# Substitutions in a minibinder against a DUF2383 protein

The target is a DUF2383 domain-containing protein from Flavobacterium.

Target sequence: MSTKKSIDTLNIFIKINNNRFESYILASKQINEYDLTTLFVGFQEKSKQYKAELVSEIQKLGGKPATESPIILLISKFWMELRSKFKIKDREDILNRCEYDADVTLKKYTKVLNNNIDYLSHKHQNIIKAQHQSIKKDHDTLKGLGDLLVTCRRFNLNTQT

Starting minibinder sequence: MSEEDKKKAVRNLREGIKLLKKLKNSDDYEEVYRNVKEAMELLAQLFKISGDVFDKVDRIIMEADVDDPDEIIRKLEELLEEVENA

Predicted starting complex, target first:
């Protein structure tokens, strides 16, 4: 219930953002479309900003940002790389993948917040909720781009017949 | 899923889990690197065997708590039992 549990909880969000950062680094390497690469770089920068906010709060508590275990880091890295090789072919694939990954991030934020609410000050809860809200907007942007792509494909098929 | 695809999925899940379990007691980074890589390759090949099982593996890995590789192993074991009993 202590300062230690508060630091541990904030470190969970740091690790979530490390995964998010890495996923968008990969996404920007898998596509050569300027609108998407610009968007993904923006998401990378947001992930760095969220991490920096959390590191600052951990340091104020006298703690240190935690490092991930080598095993978890390797699992996540290899899985994301292999997954992209098997499933990512085009704009639709990358948008669907990024939308799903954003949804996973949102679920993790909600789960950690709900399960660990008693370890977070009101200030820290507000920081986490603001980050969640921003990630939700990013998710909805990705969803909108994907929905637009589906709509355009249906129009093109109809006009070709 | 066909019985042949089920057998392949079970085999890949079992071998992937076995490799991940070896890592708990290893201090050798090169061994950890190779075994994780091989485990992830076996699991990723599930895409060609069963998209449903692949998607469940993706959820397990991507949704896992960031500090707990034993959660991943446990949930993969649960998935293995689910596939065996399907």
């Amino acid at each position: 219930m202590s300062t230690k549990k508060s630091i541990d909880t904030l470190n969970i969000f740091i690790k979530i953002n490390n995964n998010r950062f890495e996923s968008y680094i990969l996404a920007s390497k898998q596509i050569n479309e300027y609108d998407l690469t610009t968007l993904f770089v923006g998401f990378q920068e947001k992930s760095k900003q969220y991490k920096a906010e959390l590191v600052s709060e951990i340091q104020k508590l006298g703690g240190k940002p935690a490092t991930e275990s080598p095993i978890i880091l390797l699992i996540s890295k290899f899985w994301m790389e292999l997954r992209s090789k098997f499933k990512i072919k085009d704009r639709e694939d990358i948008l669907n993948r990024c939308e799903y990954d954003a949804d996973v991030t949102l679920k993790k934020y909600t789960k950690v917040l709900n399960n660990n609410i008693d370890y977070l000050s009101h200030k820290h809860q507000n920081i986490i909720k603001a980050q969640h809200q921003s990630i939700k907007k990013d998710h909805d942007t990705l969803k909108g781009l994907g929905d637009l792509l589906v709509t355009c494909r249906r129009f093109n098929l109809n006009t070709q017949t | 899923m066909s019985e042949e695809d089920k057998k392949k999925a079970v085999r890949n899940l079992r071998e992937g889990i076995k490799l991940l379990k070896k890592l708990k007691n290893s201090d050798d980074y090169e061994e950890v690197y190779r075994n994780v890589k091989e485990a992830m390759e076996l699991l990723a090949q599930l895409f060609k065997i069963s998209g449903d099982v692949f998607d469940k593996v993706d959820r397990i890995i991507m949704e896992a708590d960031v500090d707990d590789p034993d959660e991943i192993i446990r949930k993969l074991e649960e998935l293995l039992e689910e596939v065996e009993n399907a």

Every structure and effect on binding described here is a prediction model's estimate, presumably sensible but never measured.

## Asp68 to Met

Changing binder Asp68 to Met leaves predicted binding about level with the starting design, which remains the parent sequence. Both side chains only graze target Ile72 from this loop position, so the added hydrophobic group seems to find little to bury itself against.

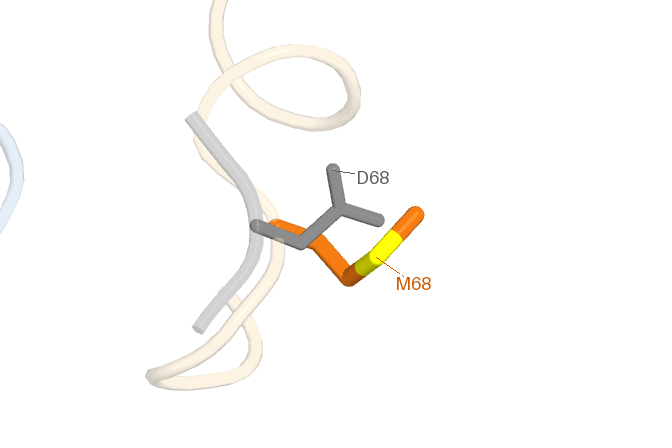
Binder Asp68 to Met, with the old side chain gray and the new one orange; target residues are blue in close-ups, but none is near enough to draw here. In every panel, a dashed line is a polar contact in that particular model; the description keeps to bonds found in a majority of the models.

## Asp65 to Trp

The loop substitution Asp65 to Trp gives a poorer predicted binder. Aspartate forms a salt bridge with target Lys111, whereas tryptophan rests against that lysine and neighboring Val112. The nonpolar contact probably fails to repay the lost charge pairing, and the aspartate stays.

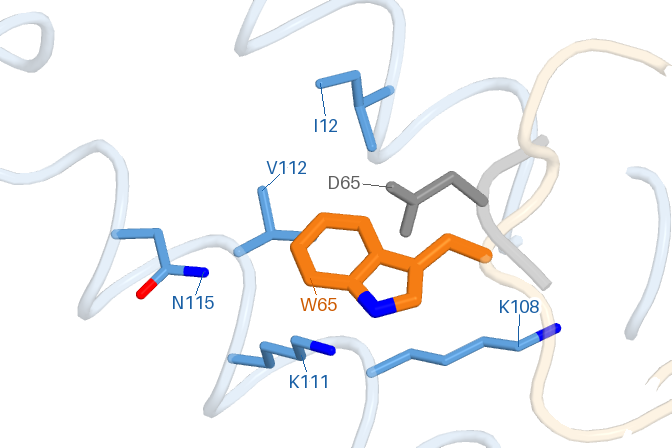
Binder Asp65 to Trp, with target Lys108, Lys111 and Val112.

## Val66 to Thr

With Val66 to Thr, in the same loop, the mutant is a poorer predicted binder than the parent sequence. Valine nestles among target Ile12, Lys15 and Ile16, while threonine loses these contacts and only brushes target Ile72. The two are similar in shape, which suggests that a hydroxyl is a poor substitute for a methyl group on this largely nonpolar patch.

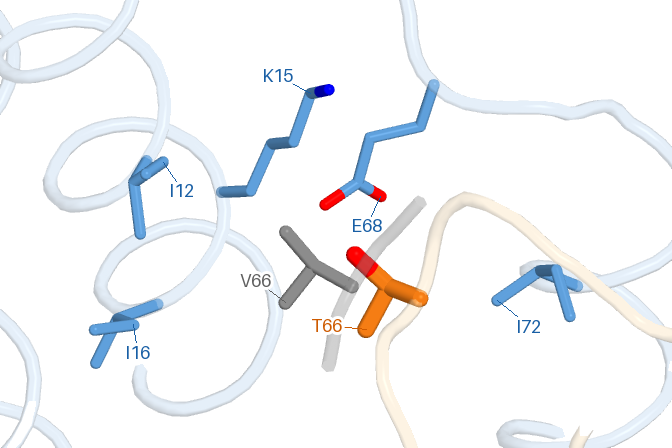
Binder Val66 to Thr, with target Ile12, Lys15, Ile16 and Ile72.

## Glu63 to Asp

Changing Glu63 to Asp in binder helix 3 produces a poorer predicted binder. Either acid makes only glancing contact with target Tyr100, Val104 and Lys108. Elsewhere, binder Leu20 loses contact with target Ile75, but the local contacts do not explain the result.

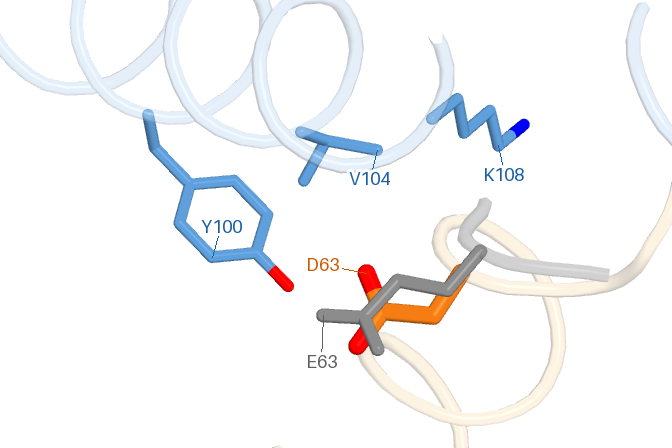
Binder Glu63 to Asp, beside target Tyr100, Val104 and Lys108.

## Val66 to Leu

The Val66 to Leu mutant is a poorer predicted binder. Leucine retains target Lys15 and Ile16 and reaches Ile72, but gives up Ile12. Together with the threonine result, this suggests that the loop position needs a particular shape as well as hydrophobicity.

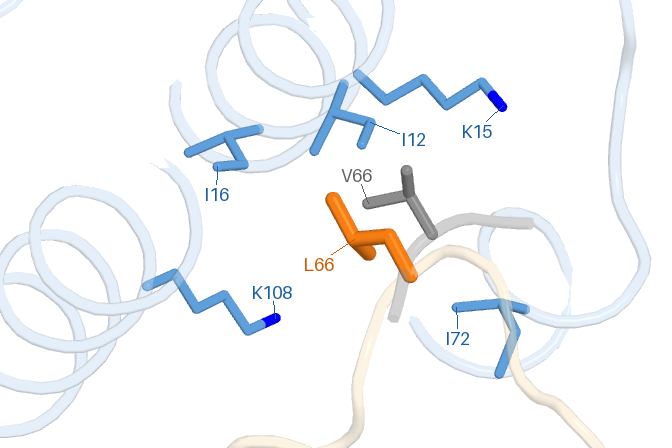
Binder Val66 to Leu, among target Ile12, Lys15, Ile16 and Ile72.

## Glu63 to Gln

The helix 3 substitution Glu63 to Gln yields a poorer predicted binder. Of glutamate's faint contacts with target Tyr100, Val104 and Lys108, glutamine keeps only the first. Since aspartate preserves the charge and glutamine the length, both properties may matter, although such weak contacts are thin evidence.

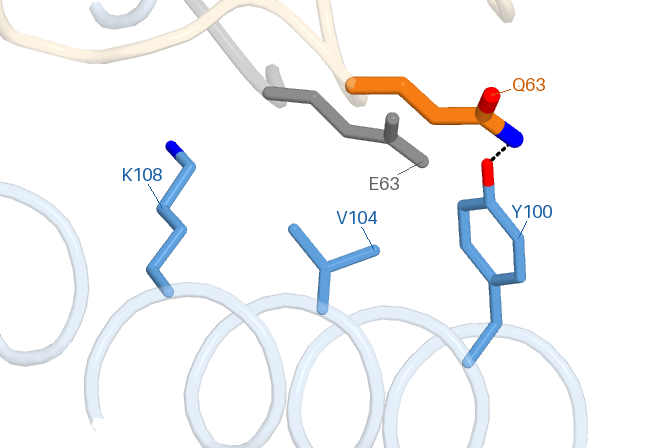
Binder Glu63 to Gln, beside target Tyr100, Val104 and Lys108.

## Val32 to Met and Asp58 to Trp

Combining Val32 to Met in helix 2 with Asp58 to Trp in helix 3 makes a far poorer predicted binder. Binder Asp58 hydrogen-bonds to target Trp79 and forms salt bridges with target Arg83 and Arg97. Tryptophan lies against target Trp79, Arg83 and Phe86 but supplies none of those polar links. Binder position 32 only skims the target before and after, so losing the aspartate is the likelier cause, though neither substitution is tested alone.

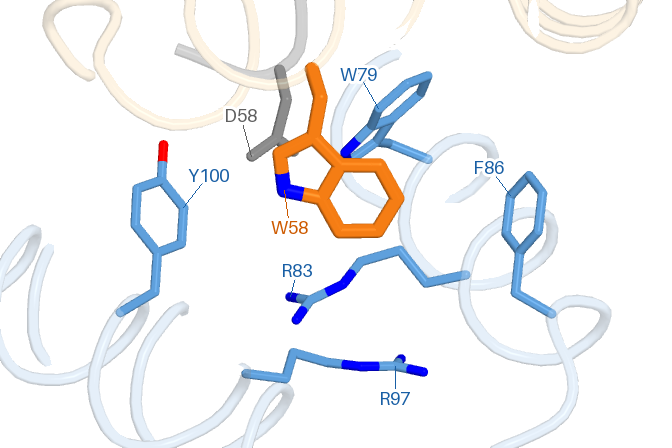
Binder Asp58 to Trp, with target Trp79, Arg83, Phe86 and Arg97.

## Asp68 to Trp

Mutating the loop residue Asp68 to Trp results in a poorer predicted binder. Like aspartate and methionine, tryptophan hardly reaches target Ile72, so its bulk adds no firm contact. Binder Lys48 also parts from target Phe86, but the contacts offer no clear cause for the decline.

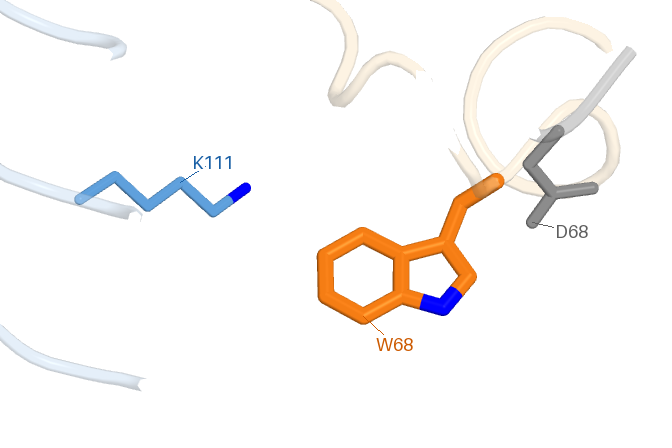
Binder Asp68 to Trp, with target Lys111.

## Val66 to Ile and Ile72 to Gln

The mutant carrying Val66 to Ile in the loop and Ile72 to Gln in helix 4 is a poorer predicted binder. The new isoleucine keeps target Lys15 and Ile16 but misses Ile12, as threonine and leucine do. The glutamine loosens a hydrophobic contact with target Ile75, and binder Ala64 loses its backbone hydrogen bond to target Lys108. Either substitution could be responsible, and the starting design is still the parent sequence.

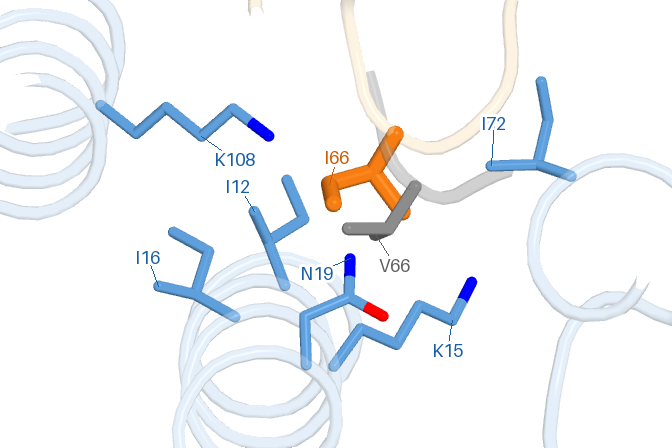
Binder Val66 to Ile, with target Ile12, Lys15, Ile16 and Lys108.

## Leu23 to Ala and Ala44 to Pro

Together, Leu23 to Ala in helix 1 and Ala44 to Pro in helix 2 give a better predicted binder, which becomes the parent sequence. Ala23 largely withdraws from target Ile71, while binder Val32 and Val36 now settle against that residue and binder Tyr29 reaches target Pro70. Pro44 adds target Trp79 to alanine's contacts with Leu82 and Phe86, although several other helix 2 contacts are lost.

A smaller side chain can make room for its neighbors, and proline can bend a helix, so the pair may reseat helix 2 on the target. This mutant cannot separate their contributions.

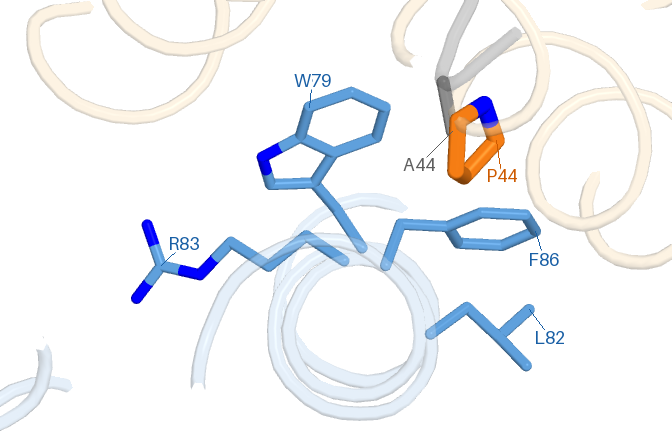
Binder Ala44 to Pro, with target Trp79, Leu82, Arg83 and Phe86.

## Val32 to Trp and Asp55 to Gln

Adding Val32 to Trp in helix 2 and Asp55 to Gln in helix 3 produces a much poorer predicted binder than the new parent sequence. Tryptophan covers target Leu74 as well as valine's partner Ile71, but binder Tyr29 loses target Pro70 and Leu74. Glutamine gives up aspartate's salt bridge with target Lys87 and finds no lasting replacement. Crowding by the large ring, loss of the charge pair, or both could explain the drop.

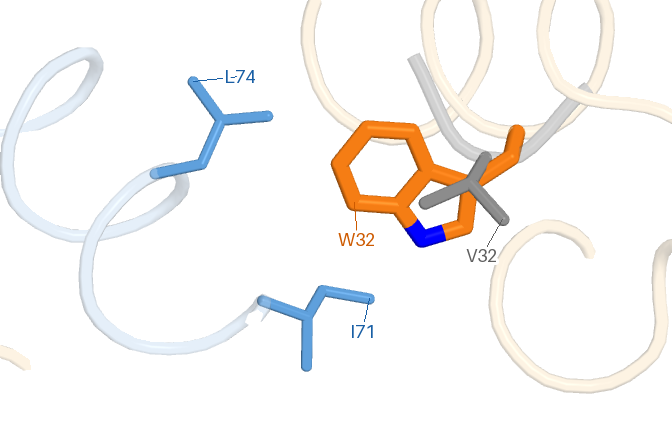
Binder Val32 to Trp, with target Ile71 and Leu74.

## Leu43 to Ile

Leu43 to Ile in helix 2 gives a comparable predicted binder and is not carried forward. Isoleucine sits against target Trp79, which leucine only grazes. Elsewhere, gains and losses appear to cancel: binder Val36 picks up target Phe78, for example, while binder Met40 lets go of target Ile75.

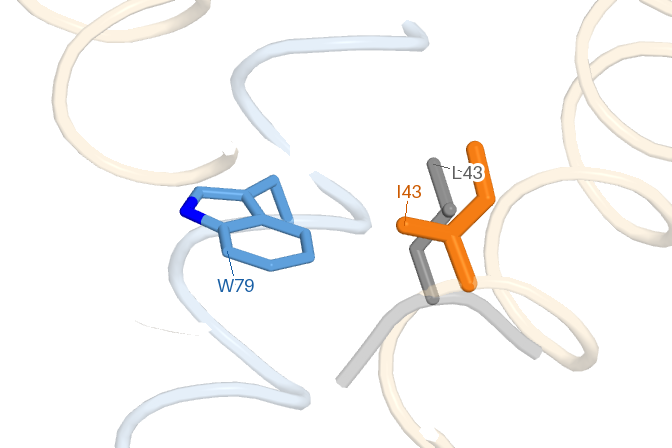
Binder Leu43 to Ile, beside target Trp79.

## Lys24 to Leu

Predicted binding is essentially unchanged by Lys24 to Leu in binder helix 1, so the lysine stays. Leucine turns a faint contact with target Ile71 into a closer hydrophobic one. An extra contact does not necessarily improve the interface as a whole.

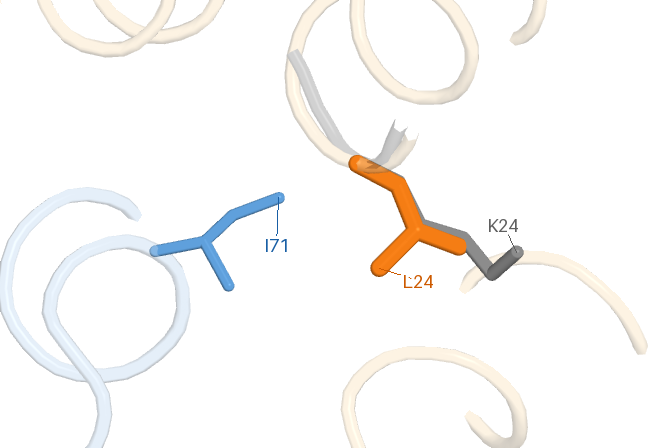
Binder Lys24 to Leu, beside target Ile71.

## Phe47 to Trp and Asp67 to Tyr

Pairing Phe47 to Trp in helix 2 with Asp67 to Tyr in the loop makes a far poorer predicted binder. Tryptophan meets the same target residues as phenylalanine, Phe86 and Lys87. Tyrosine trades aspartate's salt bridge with target Lys15 for contacts with target Asn19, Ile72 and Ser76. The bridge from binder Asp58 to target Arg97 also disappears. Lost charge pairing is a plausible cause, but it cannot be assigned wholly to either substitution.

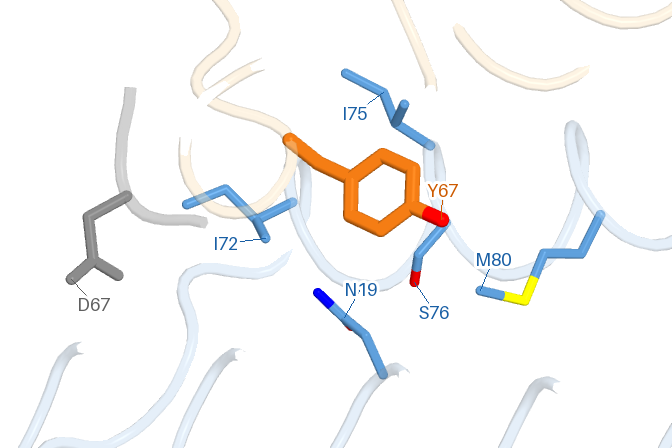
Binder Asp67 to Tyr, with the old binder laid onto the new pose near target Asn19, Ile72 and Ser76.

## Phe54 to Ala

The Phe54 to Ala mutant is a better predicted binder and becomes the parent sequence. From helix 3, phenylalanine contacts target Trp79, Arg83 and Lys87, whereas alanine only brushes Trp79. However, binder Phe47 now reaches target Trp79 and Arg83, and binder Val66 regains target Ile12. Removing one aromatic ring seems to let a neighboring ring fit the same surface more comfortably.

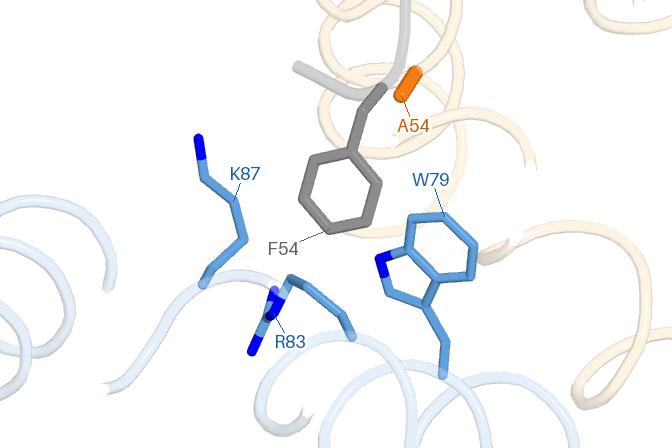
Binder Phe54 to Ala, with target Trp79, Arg83 and Lys87.

## Pro44 to Ala

Returning Pro44 to Ala in helix 2 gives a better predicted binder, and the substitution is kept. Proline touches target Trp79, Leu82 and Phe86, while alanine retains only Leu82. In exchange, binder Val36 recovers target Phe78 and binder Asp67 gains a hydrogen bond to target Ser69.

Alanine restores the backbone NH that proline lacks and probably allows a more regular helix. This hints that Leu23 to Ala drives the earlier paired gain, though the intervening change at binder position 54 leaves that uncertain.

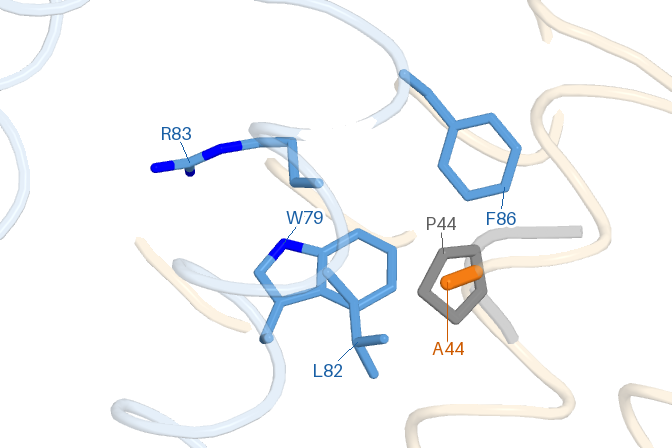
Binder Pro44 to Ala, with target Trp79, Leu82, Arg83 and Phe86.

## Leu43 to Phe and Glu63 to Asp

With Leu43 to Phe in helix 2 and Glu63 to Asp in helix 3, the mutant is a far poorer predicted binder. Phenylalanine engages target Trp79 more closely than leucine does. In this parent sequence, binder Glu63 hydrogen-bonds to target Tyr100 and lies against target Val104, but aspartate makes only faint contacts. Binder Ala64, Asp65 and Val66 also lose their respective links to target Lys108, Lys111 and Ile12.

The shorter acid may unsettle the adjoining loop, which would fit its earlier unfavorable result alone. The phenylalanine may contribute too, and neither substitution is kept.

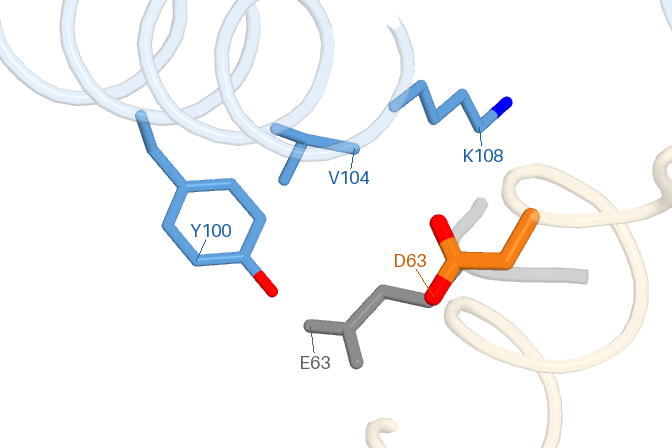
Binder Glu63 to Asp, with target Tyr100, Val104 and Lys108.

## The design with Leu23 to Ala and Phe54 to Ala

The best design of the series is a far better predicted binder than the start, and its interface is modelled with confidence. Because position 44 returns to alanine, it differs only by Leu23 to Ala and Phe54 to Ala.

Final sequence: MSEEDKKKAVRNLREGIKLLKKAKNSDDYEEVYRNVKEAMELLAQLFKISGDVADKVDRIIMEADVDDPDEIIRKLEELLEEVENA

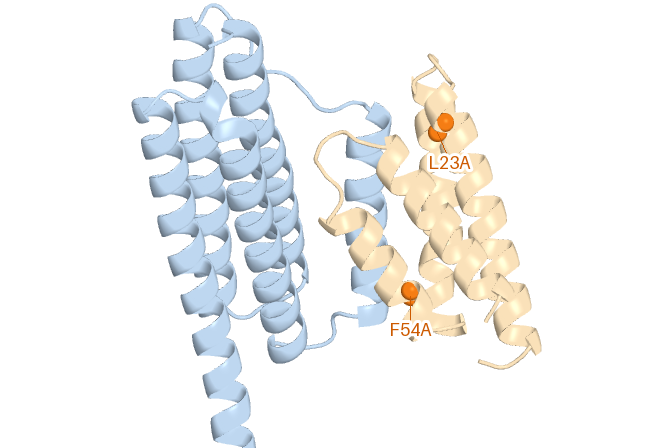
The whole final complex, with the target pale blue, the binder pale orange and the side chains that differ from the start as orange spheres.

## What this target wants from a binder

The predictions favor a nonpolar face along the target helix that carries Ile71, Leu74, Ile75, Phe78, Trp79, Leu82 and Phe86. Binder helix 2 supplies most of it through aromatic Tyr29, Tyr33 and Phe47 and aliphatic Val32, Val36 and Met40, supported by binder Leu20, Val57, Ile61 and Ile72. The best model has alanine at binder positions 23, 44 and 54, apparently leaving room for these side chains to settle.

Around that face, the models favor acids opposite the target's basic residues. Binder Asp55 pairs with target Lys87, Asp58 with target Arg83 and Arg97, Asp65 with target Lys111, and Asp67 with target Lys15. At binder position 63, glutamate reaches target Tyr100 and is preferred to aspartate or glutamine. At position 66, valine is the only residue tried that contacts target Ile12, Lys15 and Ile16 together.

The predictions argue against trading the salt-bridging aspartates for aromatic or neutral residues, although much of that evidence comes from paired substitutions. They also disfavor proline at binder position 44 once position 54 is alanine. Larger or more hydrophobic side chains at binder positions 24, 32, 43, 47 and 68 bring no predicted gain in the mutants tried, even where they add contact.